# Designing a nanobody against a thioredoxin-like protein

The target is a protein from Pseudoteredinibacter isoporae annotated as a thioredoxin-like negative regulator of GroEL; the sequence used here may be just one domain. The site lies along its C-terminal helix and tail, beside the end of an earlier helix.

Target sequence: MSNRLIELSKSGHTSNPPLLLLWFSAQWCGPCRTMIPVFNQAQDSYAEVMNIIKVDVDQEQQLVSEFGIRAVPSFVLVGPNGVVDSRSGLAGYEELSQWFDHHLATFQN

Starting nanobody: QVQLQESGGGLVQPGGSLRLSCAASGSDFSKYAMGWYRQPPGKQREWVATIYSDGTEDYADSVKGRFAISRDNAKNTVYLQMNDLKPEDTAVYYCNAIRHGRQSWGQGTQVTVSS

Computed backbone of the complex, before any changes:
């Protein structure tokens, strides 16, 4: 896990949640802008179990390279032992929440 | 929030079958991912099977082909059909529900496989 990723995993959270979500986005990305309400809803719903970090691909080029990001929006779930899963493309809140819950059920026990 | 209550545990001989039920109360049962976990004597709780809101099923390798998870959304109930039971399946079985990262657990039901 890179030093930058470790730094981001600690920002803005009161505990050590089991999962970290990296949301790769860019200011020039129209679909990324449409997902802002979905991102906000996910942060509210998952605050105690997942740390959700928005990563600007123009500012975090080391992370983009580390995770092989080729398109935005992209989503990477990171657990205690590294990358758990990833996906790319536009998604609604219900679709993302089912994906999160799939992995959270495994890690919270 | 959902509340869960398991039933159907008991004593069974090796090779036998049992069907566990987990009744859920509360709203939005159909939107939950439902699962079964077990805690063998002196061991940590381990995952057994999950059935997602879209009906997709997933199983631990140790139970594939012997156990079947199912759900009945009209009855707010999830089931675990356990066939070809082995002494290694002896455990307290727990029902689990998760939605929006929040989990609920039942109290557990004992399954004992012994000759």
């Amino acid at each position: 896990m890179s030093n930058r990723l470790i730094e981001l995993s600690k920002s803005g959270h009161t505990s050590n949640p089991p999962l970290l979500l990296l949301w790769f986005s860019a200011q020039w990305c129209g679909p990324c802008r449409t997902m802002i309400p979905v991102f906000n809803q996910a942060q509210d719903s998952y605050a105690e179990v997942m740390n959700i970090i928005k990563v600007d691909v123009d500012q975090e080029q080391q992370l983009v390279s580390e995770f092989g990001i080729r398109a935005v929006p992209s989503f990477v779930l990171v657990g205690p032992n590294g990358v758990v899963d990833s996906r790319s493309g536009l998604a609604g809140y219900e679709e993302l929440s089912q994906w999160f819950d799939h992995h959270l059920a495994t890690f919270q026990n | 929030q959902v509340q869960l209550q398991e039933s159907g545990g008991g004593l069974v001989q090796p090779g036998g079958s049992l069907r566990l039920s987990c009744a859920a109360s509360g709203s939005d049962f159909s939107k939950y991912a439902m699962g079964w976990y077990r805690q063998p004597p002196g061991k940590q709780r381990e995952w057994v099977a999950t059935i997602y809101s879209d009906g997709t099923e997933d199983y631990a390798d140790s139970v594939k082909g012997r156990f079947a998870i199912s759900r009945d959304n009209a009855k707010n109930t999830v089931y675990l059909q356990m066939n070809d039971l082995k002494p290694e399946d002896t455990a307290v079985y727990y029902c689990n529900a998760i939605r929006h990262g929040r989990q609920s657990w039942g109290q557990g039901t004992q399954v004992t496989v012994s000759s």

All structures and binding outcomes here are predictions, with no measured affinities behind them. Numbering runs sequentially along each chain, without an antibody scheme, and CDR1 to CDR3 are the nanobody's binding loops. Every mutation is in the binder. Each trial is built on and compared with the working design, the best so far, which changes only where stated.

## Trial 1: Y52->F and G101->H

What happens when CDR2 loses a hydroxyl and CDR3 gains a ring?

Prediction: The variant ranks far worse. Originally, Y52 rests against target H102, and the G101 backbone hydrogen-bonds to target D101 and Q108. The variant has no reliable pose. Histidine may crowd that close backbone approach, though either mutation could be responsible.

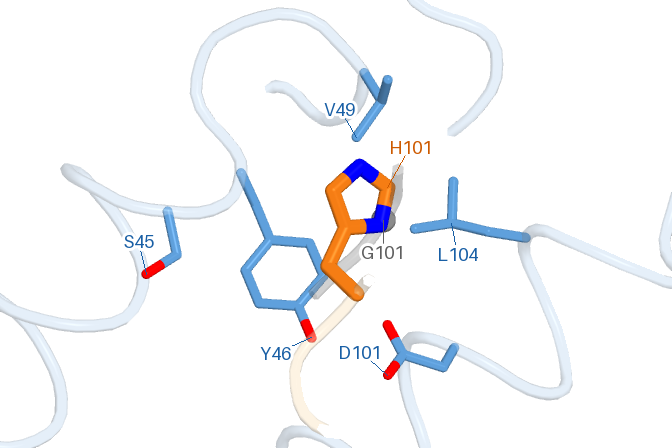
G101->H near target Y46, D101 and L104, with the old side chain gray, the new one orange and target residues blue. In every panel, a dashed line is a polar contact in that particular model; a bond that most other predictions lack is treated as absent in the text.

## Trial 2: S53->M and R99->W

How do larger, more hydrophobic residues fare in CDR2 and CDR3?

Prediction: The pair is predicted to bind worse. S53 only grazes target Q98, as R99 does target D101. The variant cannot be placed with confidence, and such faint contacts do not explain the loss.

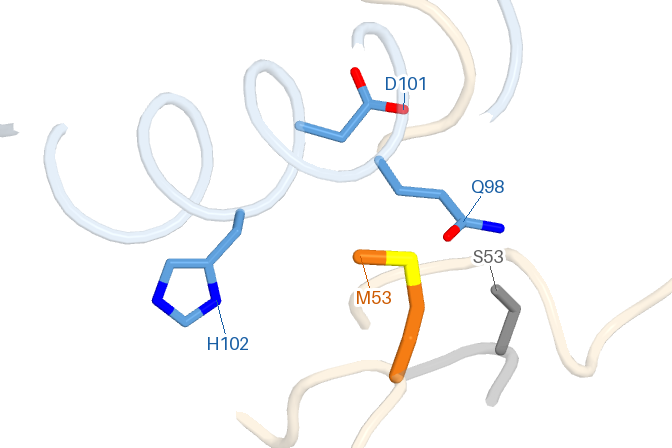
S53->M near target Q98, D101 and H102.

## Trial 3: R99->T and G101->T

What do two threonines do to CDR3?

Prediction: The predicted effect is strongly negative. R99 makes little contact, whereas G101 bonds through its backbone to target D101 and Q108. No dependable pose emerges. Branched threonine may restrict a loop shape that glycine allows, but its effect is not isolated.

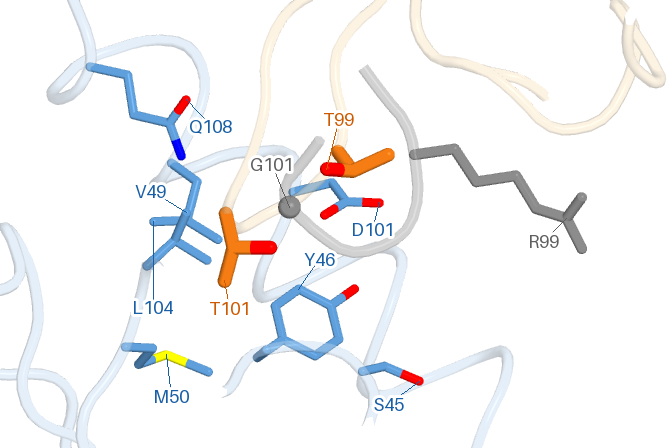
G101->T and R99->T laid onto the earlier pose, near target Y46, D101 and Q108.

## Trial 4: I98->V

Does removing one carbon from this CDR3 side chain matter?

Prediction: The mutation is predicted to impair binding. I98 nestles against target D101, L104 and A105. Valine's placement is uncertain, but it plausibly falls short of filling this largely hydrophobic patch.

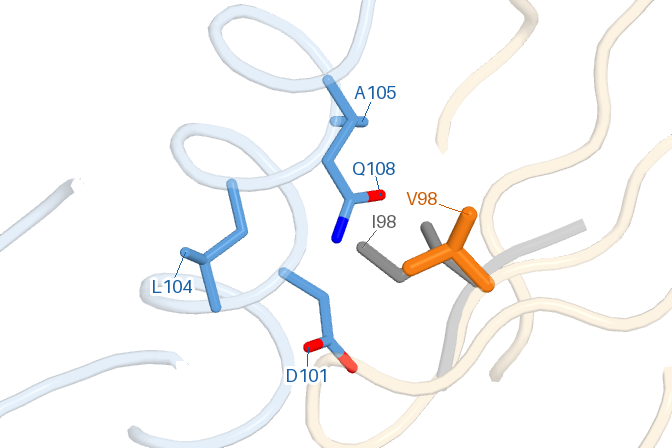
I98->V near target D101, L104 and A105.

## Trial 5: R99->N and Q103->H

How does exchanging two polar CDR3 residues for others turn out?

Prediction: This design ranks much worse. Q103 lies against target Q108 and hydrogen-bonds to it, while R99 is peripheral. Histidine may fail to reproduce that bond, although the unsettled pose and paired mutations leave the cause open.

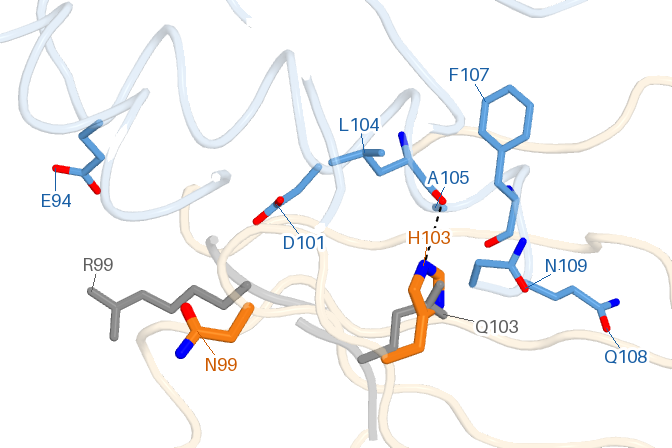
Q103->H and R99->N near target E94, D101 and Q108.

## Trial 6: I98->K and Q103->Y

What follows from adding a charge and an aromatic ring to CDR3?

Prediction: Binding is predicted to be far worse. The mutations replace both the isoleucine on target L104 and A105 and the glutamine bonded to target Q108. No convincing pose results. Burying lysine's charge against nonpolar residues could be costly, and tyrosine may contribute too.

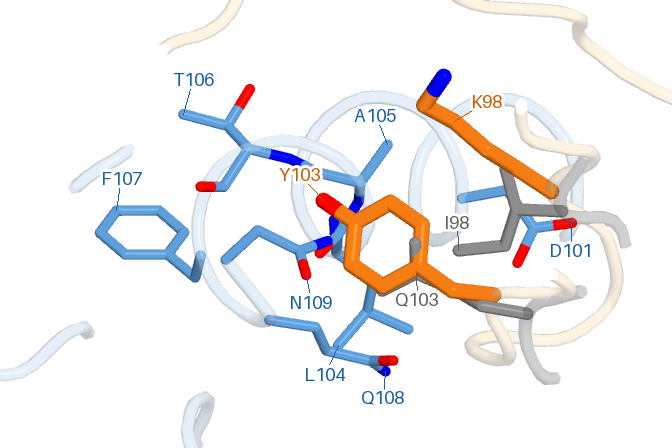
Q103->Y and I98->K laid onto the earlier pose, near target L104, A105 and Q108.

## Trial 7: D58->E and I98->V

What if a longer acid in CDR2 accompanies the valine?

Prediction: The combination ranks worse. D58 merely brushes target H102, and the variant's pose is unresolved. Valine alone already weakens the predicted binding, presumably through poorer packing, and glutamate does not rescue it.

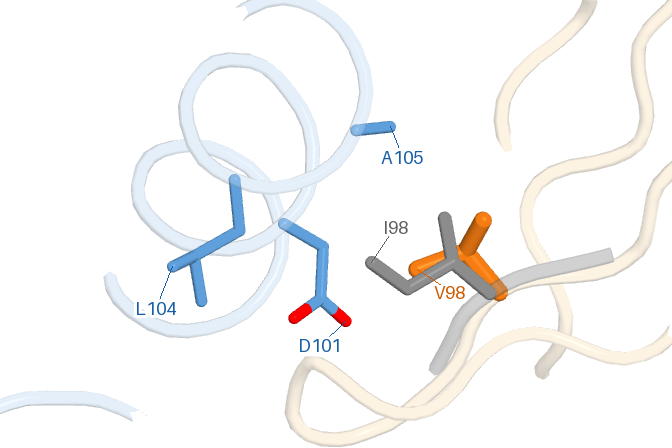
I98->V near target D101, L104 and A105.

## Trial 8: Q103->R

How does a long, positively charged residue fare late in CDR3?

Prediction: Arginine is predicted to improve binding and enters the working design. Where glutamine bonds to target Q108, arginine bonds to the backbone of target L104 and F107. Its reach and hydrogen-bond donors probably suit the carbonyls exposed where the helix ends.

The binder's framework also engages: Y37 lies against target F107 and bonds to its backbone, and W47 meets target T106. Binder I98 loses its packing with target D101.

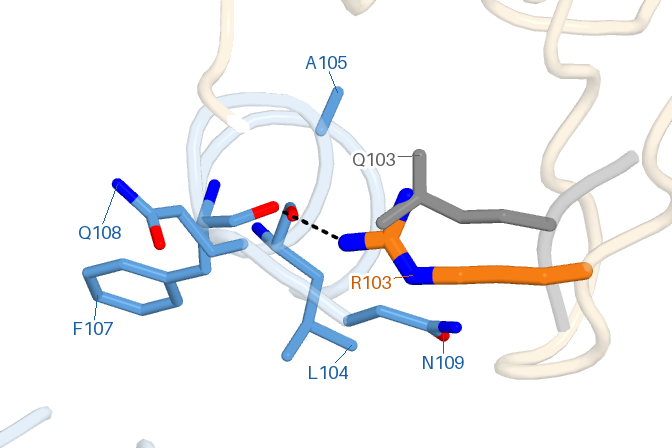
Q103->R near target L104, F107 and Q108.

## Trial 9: H100->G and R103->Q

What happens when CDR3 loses a ring and regains its glutamine?

Prediction: The predicted effect is large and negative. In the working design, H100 sits against target Y93, hydrogen-bonds to target E94 and uses its backbone to bond to target D101. Glycine removes that side chain, while glutamine undoes the previous gain. Both probably contribute, though no trustworthy pose shows how.

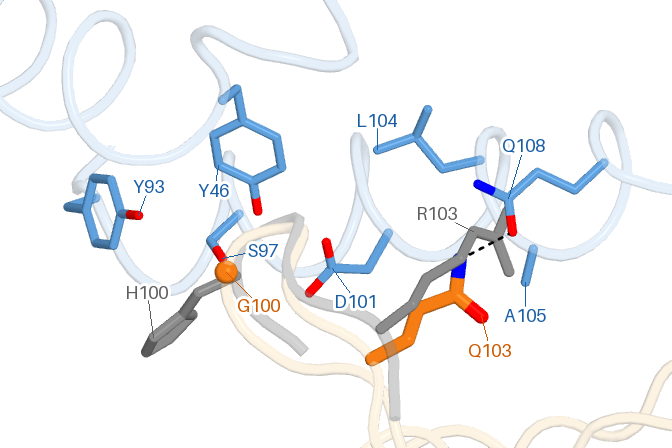
H100->G and R103->Q near target Y93, D101 and L104.

## Trial 10: A33->Y

What does a large aromatic residue do in CDR1?

Prediction: Tyrosine ranks far worse. A33 just reaches target A105, and the variant has no well-defined pose. A light contact need not mean spare room: the ring may not fit between the loop and the helix.

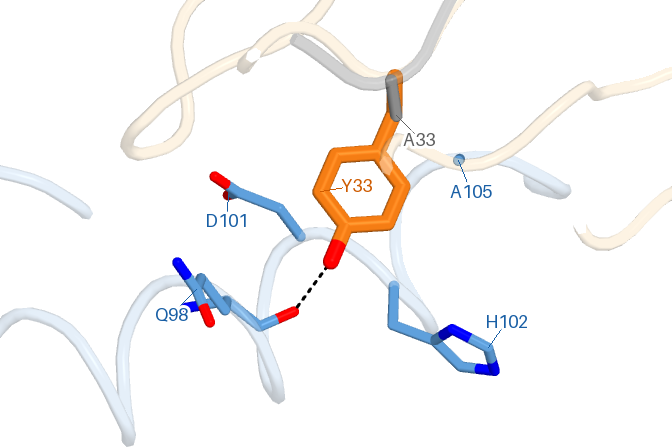
A33->Y near target D101, H102 and A105.

## Trial 11: R103->I

How does a branched hydrophobic residue compare with arginine here?

Prediction: Isoleucine is predicted to bind much worse. Its side chain cannot donate the hydrogen bonds that R103 makes to the backbone of target L104 and F107. That is a likely explanation, though the new pose is uncertain.

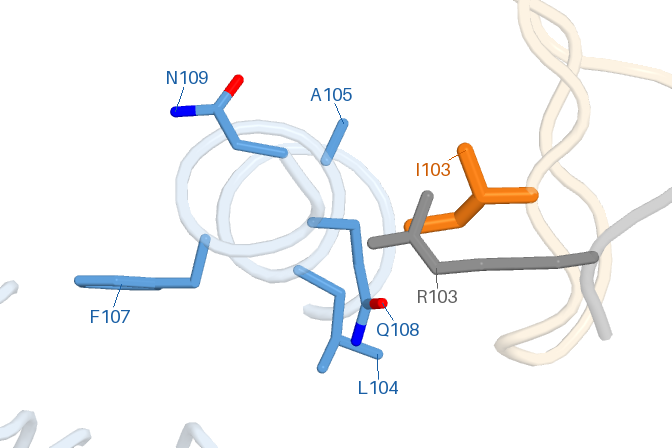
R103->I near target L104, F107 and Q108.

## Trial 12: G101->E and R102->L

What comes of making CDR3 more negative?

Prediction: The pair is predicted to impair binding severely. The G101 backbone now bonds to target Y46 and D101, while R102 only skims target S45. The variant lacks a credible pose. Glutamate could bring both crowding and repulsion from target D101, but leucine's share is unknown.

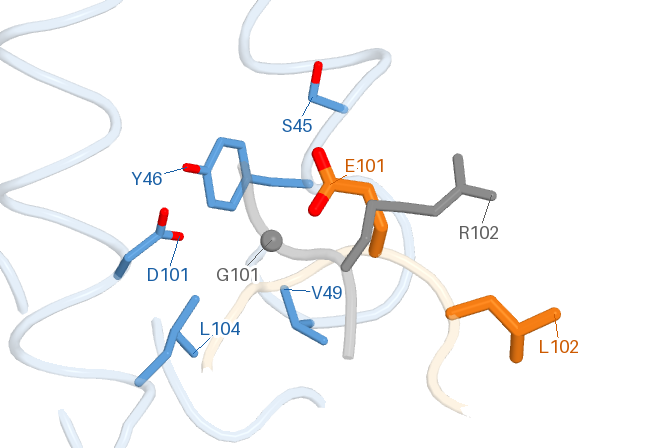
G101->E and R102->L laid onto the earlier pose, near target S45, Y46 and D101.

## Trial 13: Y52->L and E57->T

How do two smaller side chains affect CDR2?

Prediction: The variant ranks worse. Leucine keeps tyrosine's packing against target H102 but loses its hydrogen bond to that residue's backbone. Binder position 57 has no lasting contact either way. Binder I98 trades packing with target A105 for D101, and binder Y37 stops packing against target F107. These shifts may matter, but neither mutation can be singled out.

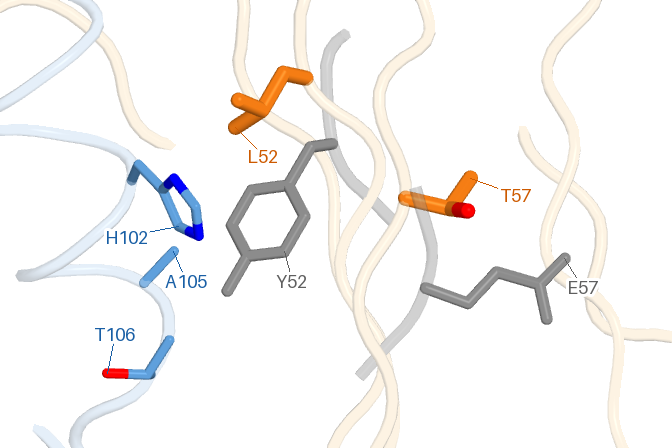
Y52->L and E57->T near target H102, A105 and T106.

## Trial 14: T50->L and R99->K

What about a leucine in CDR2 with a different basic residue in CDR3?

Prediction: The design is predicted to bind far worse. T50 hydrogen-bonds to the backbone of target A105, while R99 lightly touches target E94 and D101. Leucine lacks the hydroxyl and may be too bulky, but with no secure pose and lysine also present, this remains an inference.

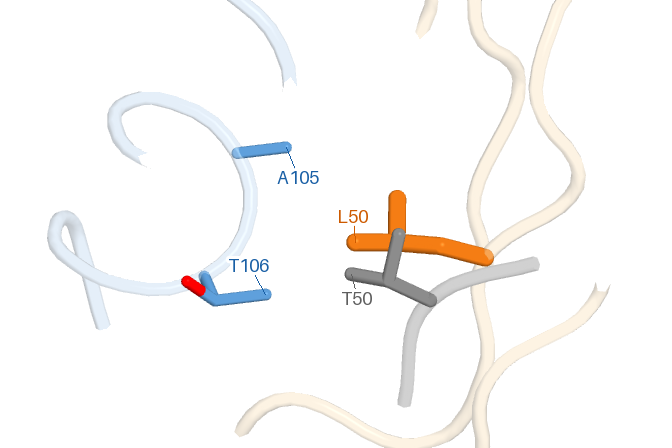
T50->L near target A105 and T106.

## Trial 15: H100->K

How does lysine compare with histidine in the middle of CDR3?

Prediction: The ranking is essentially unchanged, and histidine stays. Lysine preserves the packing against target Y93 and the backbone bond to target D101, while the hydrogen bond to target E94 becomes a salt bridge. Either side chain seems able to do this job.

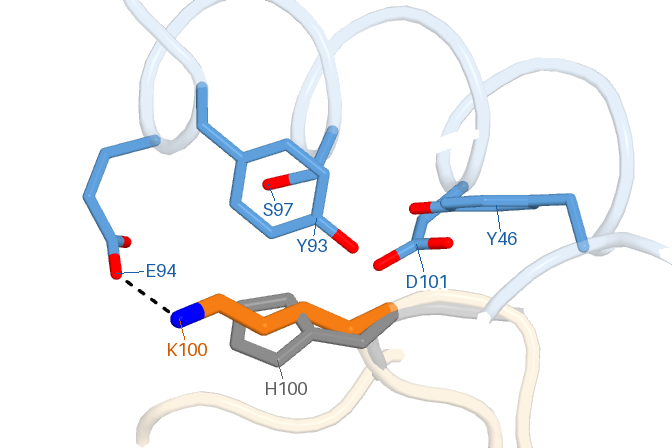
H100->K near target Y93, E94 and D101.

## Trial 16: S53->P and I98->L

What do a CDR2 proline and a differently branched CDR3 residue bring?

Prediction: The predicted effect is positive, and both mutations join the working design. L98 keeps isoleucine's packing against target L104 and A105 and adds D101. Binder T50 also settles against target A105. Neither serine nor proline at binder position 53 holds a steady contact. Leucine may fit better and proline may stiffen the loop, but their effects are not separated.

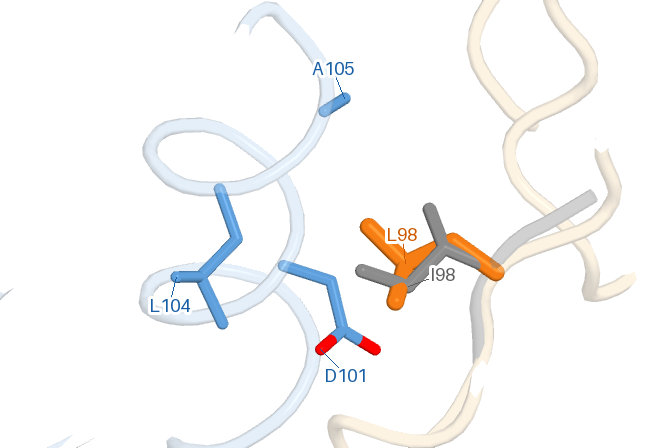
I98->L near target D101, L104 and A105.

## Trial 17: A33->T

What does a modest increase in size do in CDR1?

Prediction: The predicted effect is about neutral, so alanine stays. Threonine grazes target D101 as well as the A105 that alanine reaches, while binder T50 loses its bond to the backbone of target A105. It appears small enough to fit where tyrosine may not.

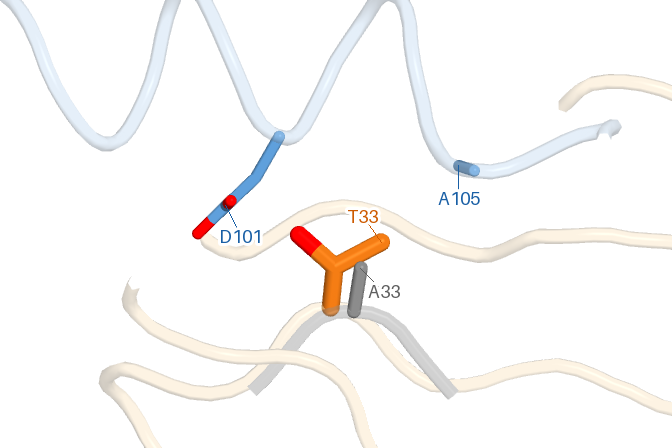
A33->T near target D101 and A105.

## Trial 18: A33->T and Y52->L

How do this threonine and the CDR2 leucine behave together?

Prediction: The pair ranks better and is carried into the working design. T33 again lightly touches target D101 and A105. L52 stays against target H102, giving up tyrosine's bond to that backbone and its packing with target A105. Binder D58 gains a hydrogen bond to target H102, while binder Y37 and T50 lose their bonds to the backbone of target F107 and A105, respectively.

Threonine alone is neutral, and leucine appears in the lower-ranked trial 13, so the benefit probably depends on context. The contacts do not fully explain it.

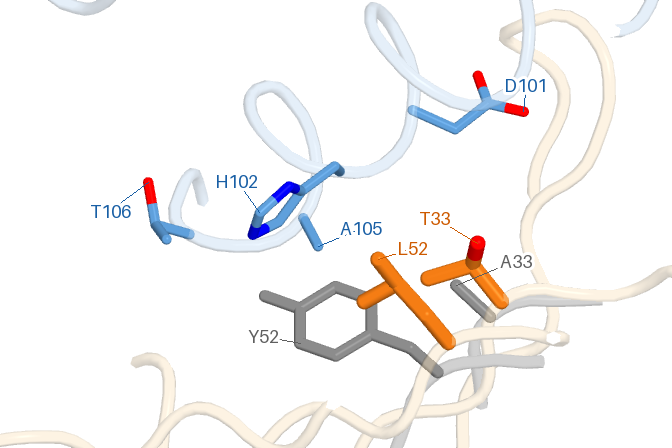
Y52->L and A33->T near target D101, H102 and A105.

## Trial 19: T33->R and G101->K

What happens with added positive charges in CDR1 and CDR3?

Prediction: The variant ranks far worse. T33 sits close to target D101 and A105, and the G101 backbone bonds to target Y46 and D101. The new pose is unreliable. Although target D101 is acidic, both long side chains may lack room.

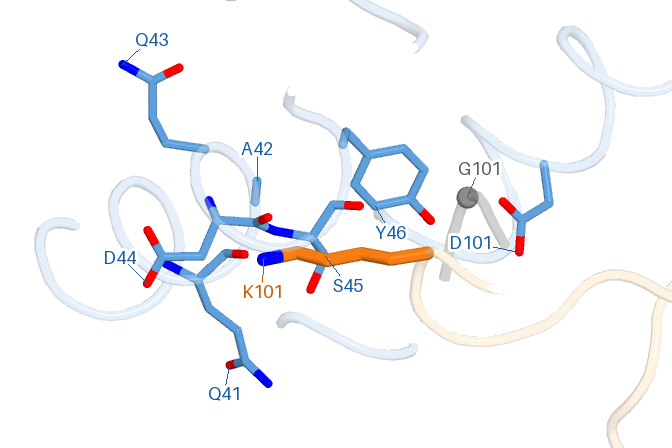
G101->K laid onto the earlier pose, near target S45, Y46 and D101.

## What this target wants from a binder

The best design comes from trial 18 and carries A33->T, Y52->L, S53->P, I98->L and Q103->R. It ranks far better than the start, and its predicted interface is confident.

Final nanobody: QVQLQESGGGLVQPGGSLRLSCAASGSDFSKYTMGWYRQPPGKQREWVATILPDGTEDYADSVKGRFAISRDNAKNTVYLQMNDLKPEDTAVYYCNALRHGRRSWGQGTQVTVSS

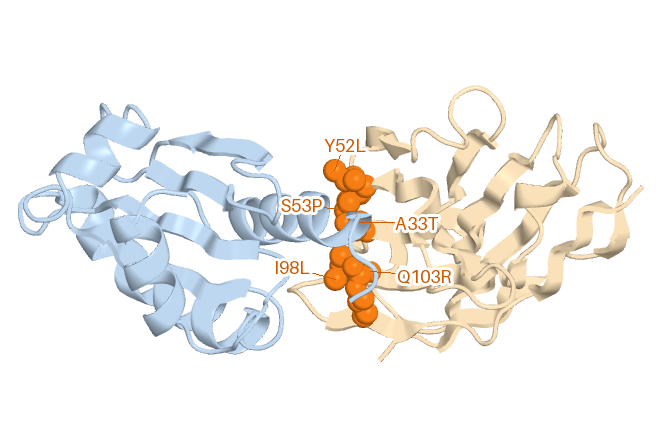
The whole final complex, with the target pale blue, the binder pale orange and side chains that differ from the start as orange spheres.

CDR3 carries much of the interface. The predictions favor leucine at binder position 98, against target D101, L104 and A105, and arginine at 103, bonding to the backbone of target L104 and F107. Binder position 100 accepts histidine or lysine to meet target Y93 and E94, and binder R99 forms a salt bridge with that glutamate. Glycine at binder position 101 appears to let the backbone reach target Y46 and D101.

Around this core, binder L52 and D58 hold target H102, and binder T50 rests on target A105. In the binder's framework, Y37 ends up bonded to the backbone of target A105, and W47 lies against target T106.

The predictions argue against bulk at binder position 33, valine at 98 and isoleucine at 103. Every variant replacing binder G101 or R99 also ranks lower, though always alongside another mutation. Overall, they favor snug hydrophobic packing along the helix and a long hydrogen-bond donor at its end.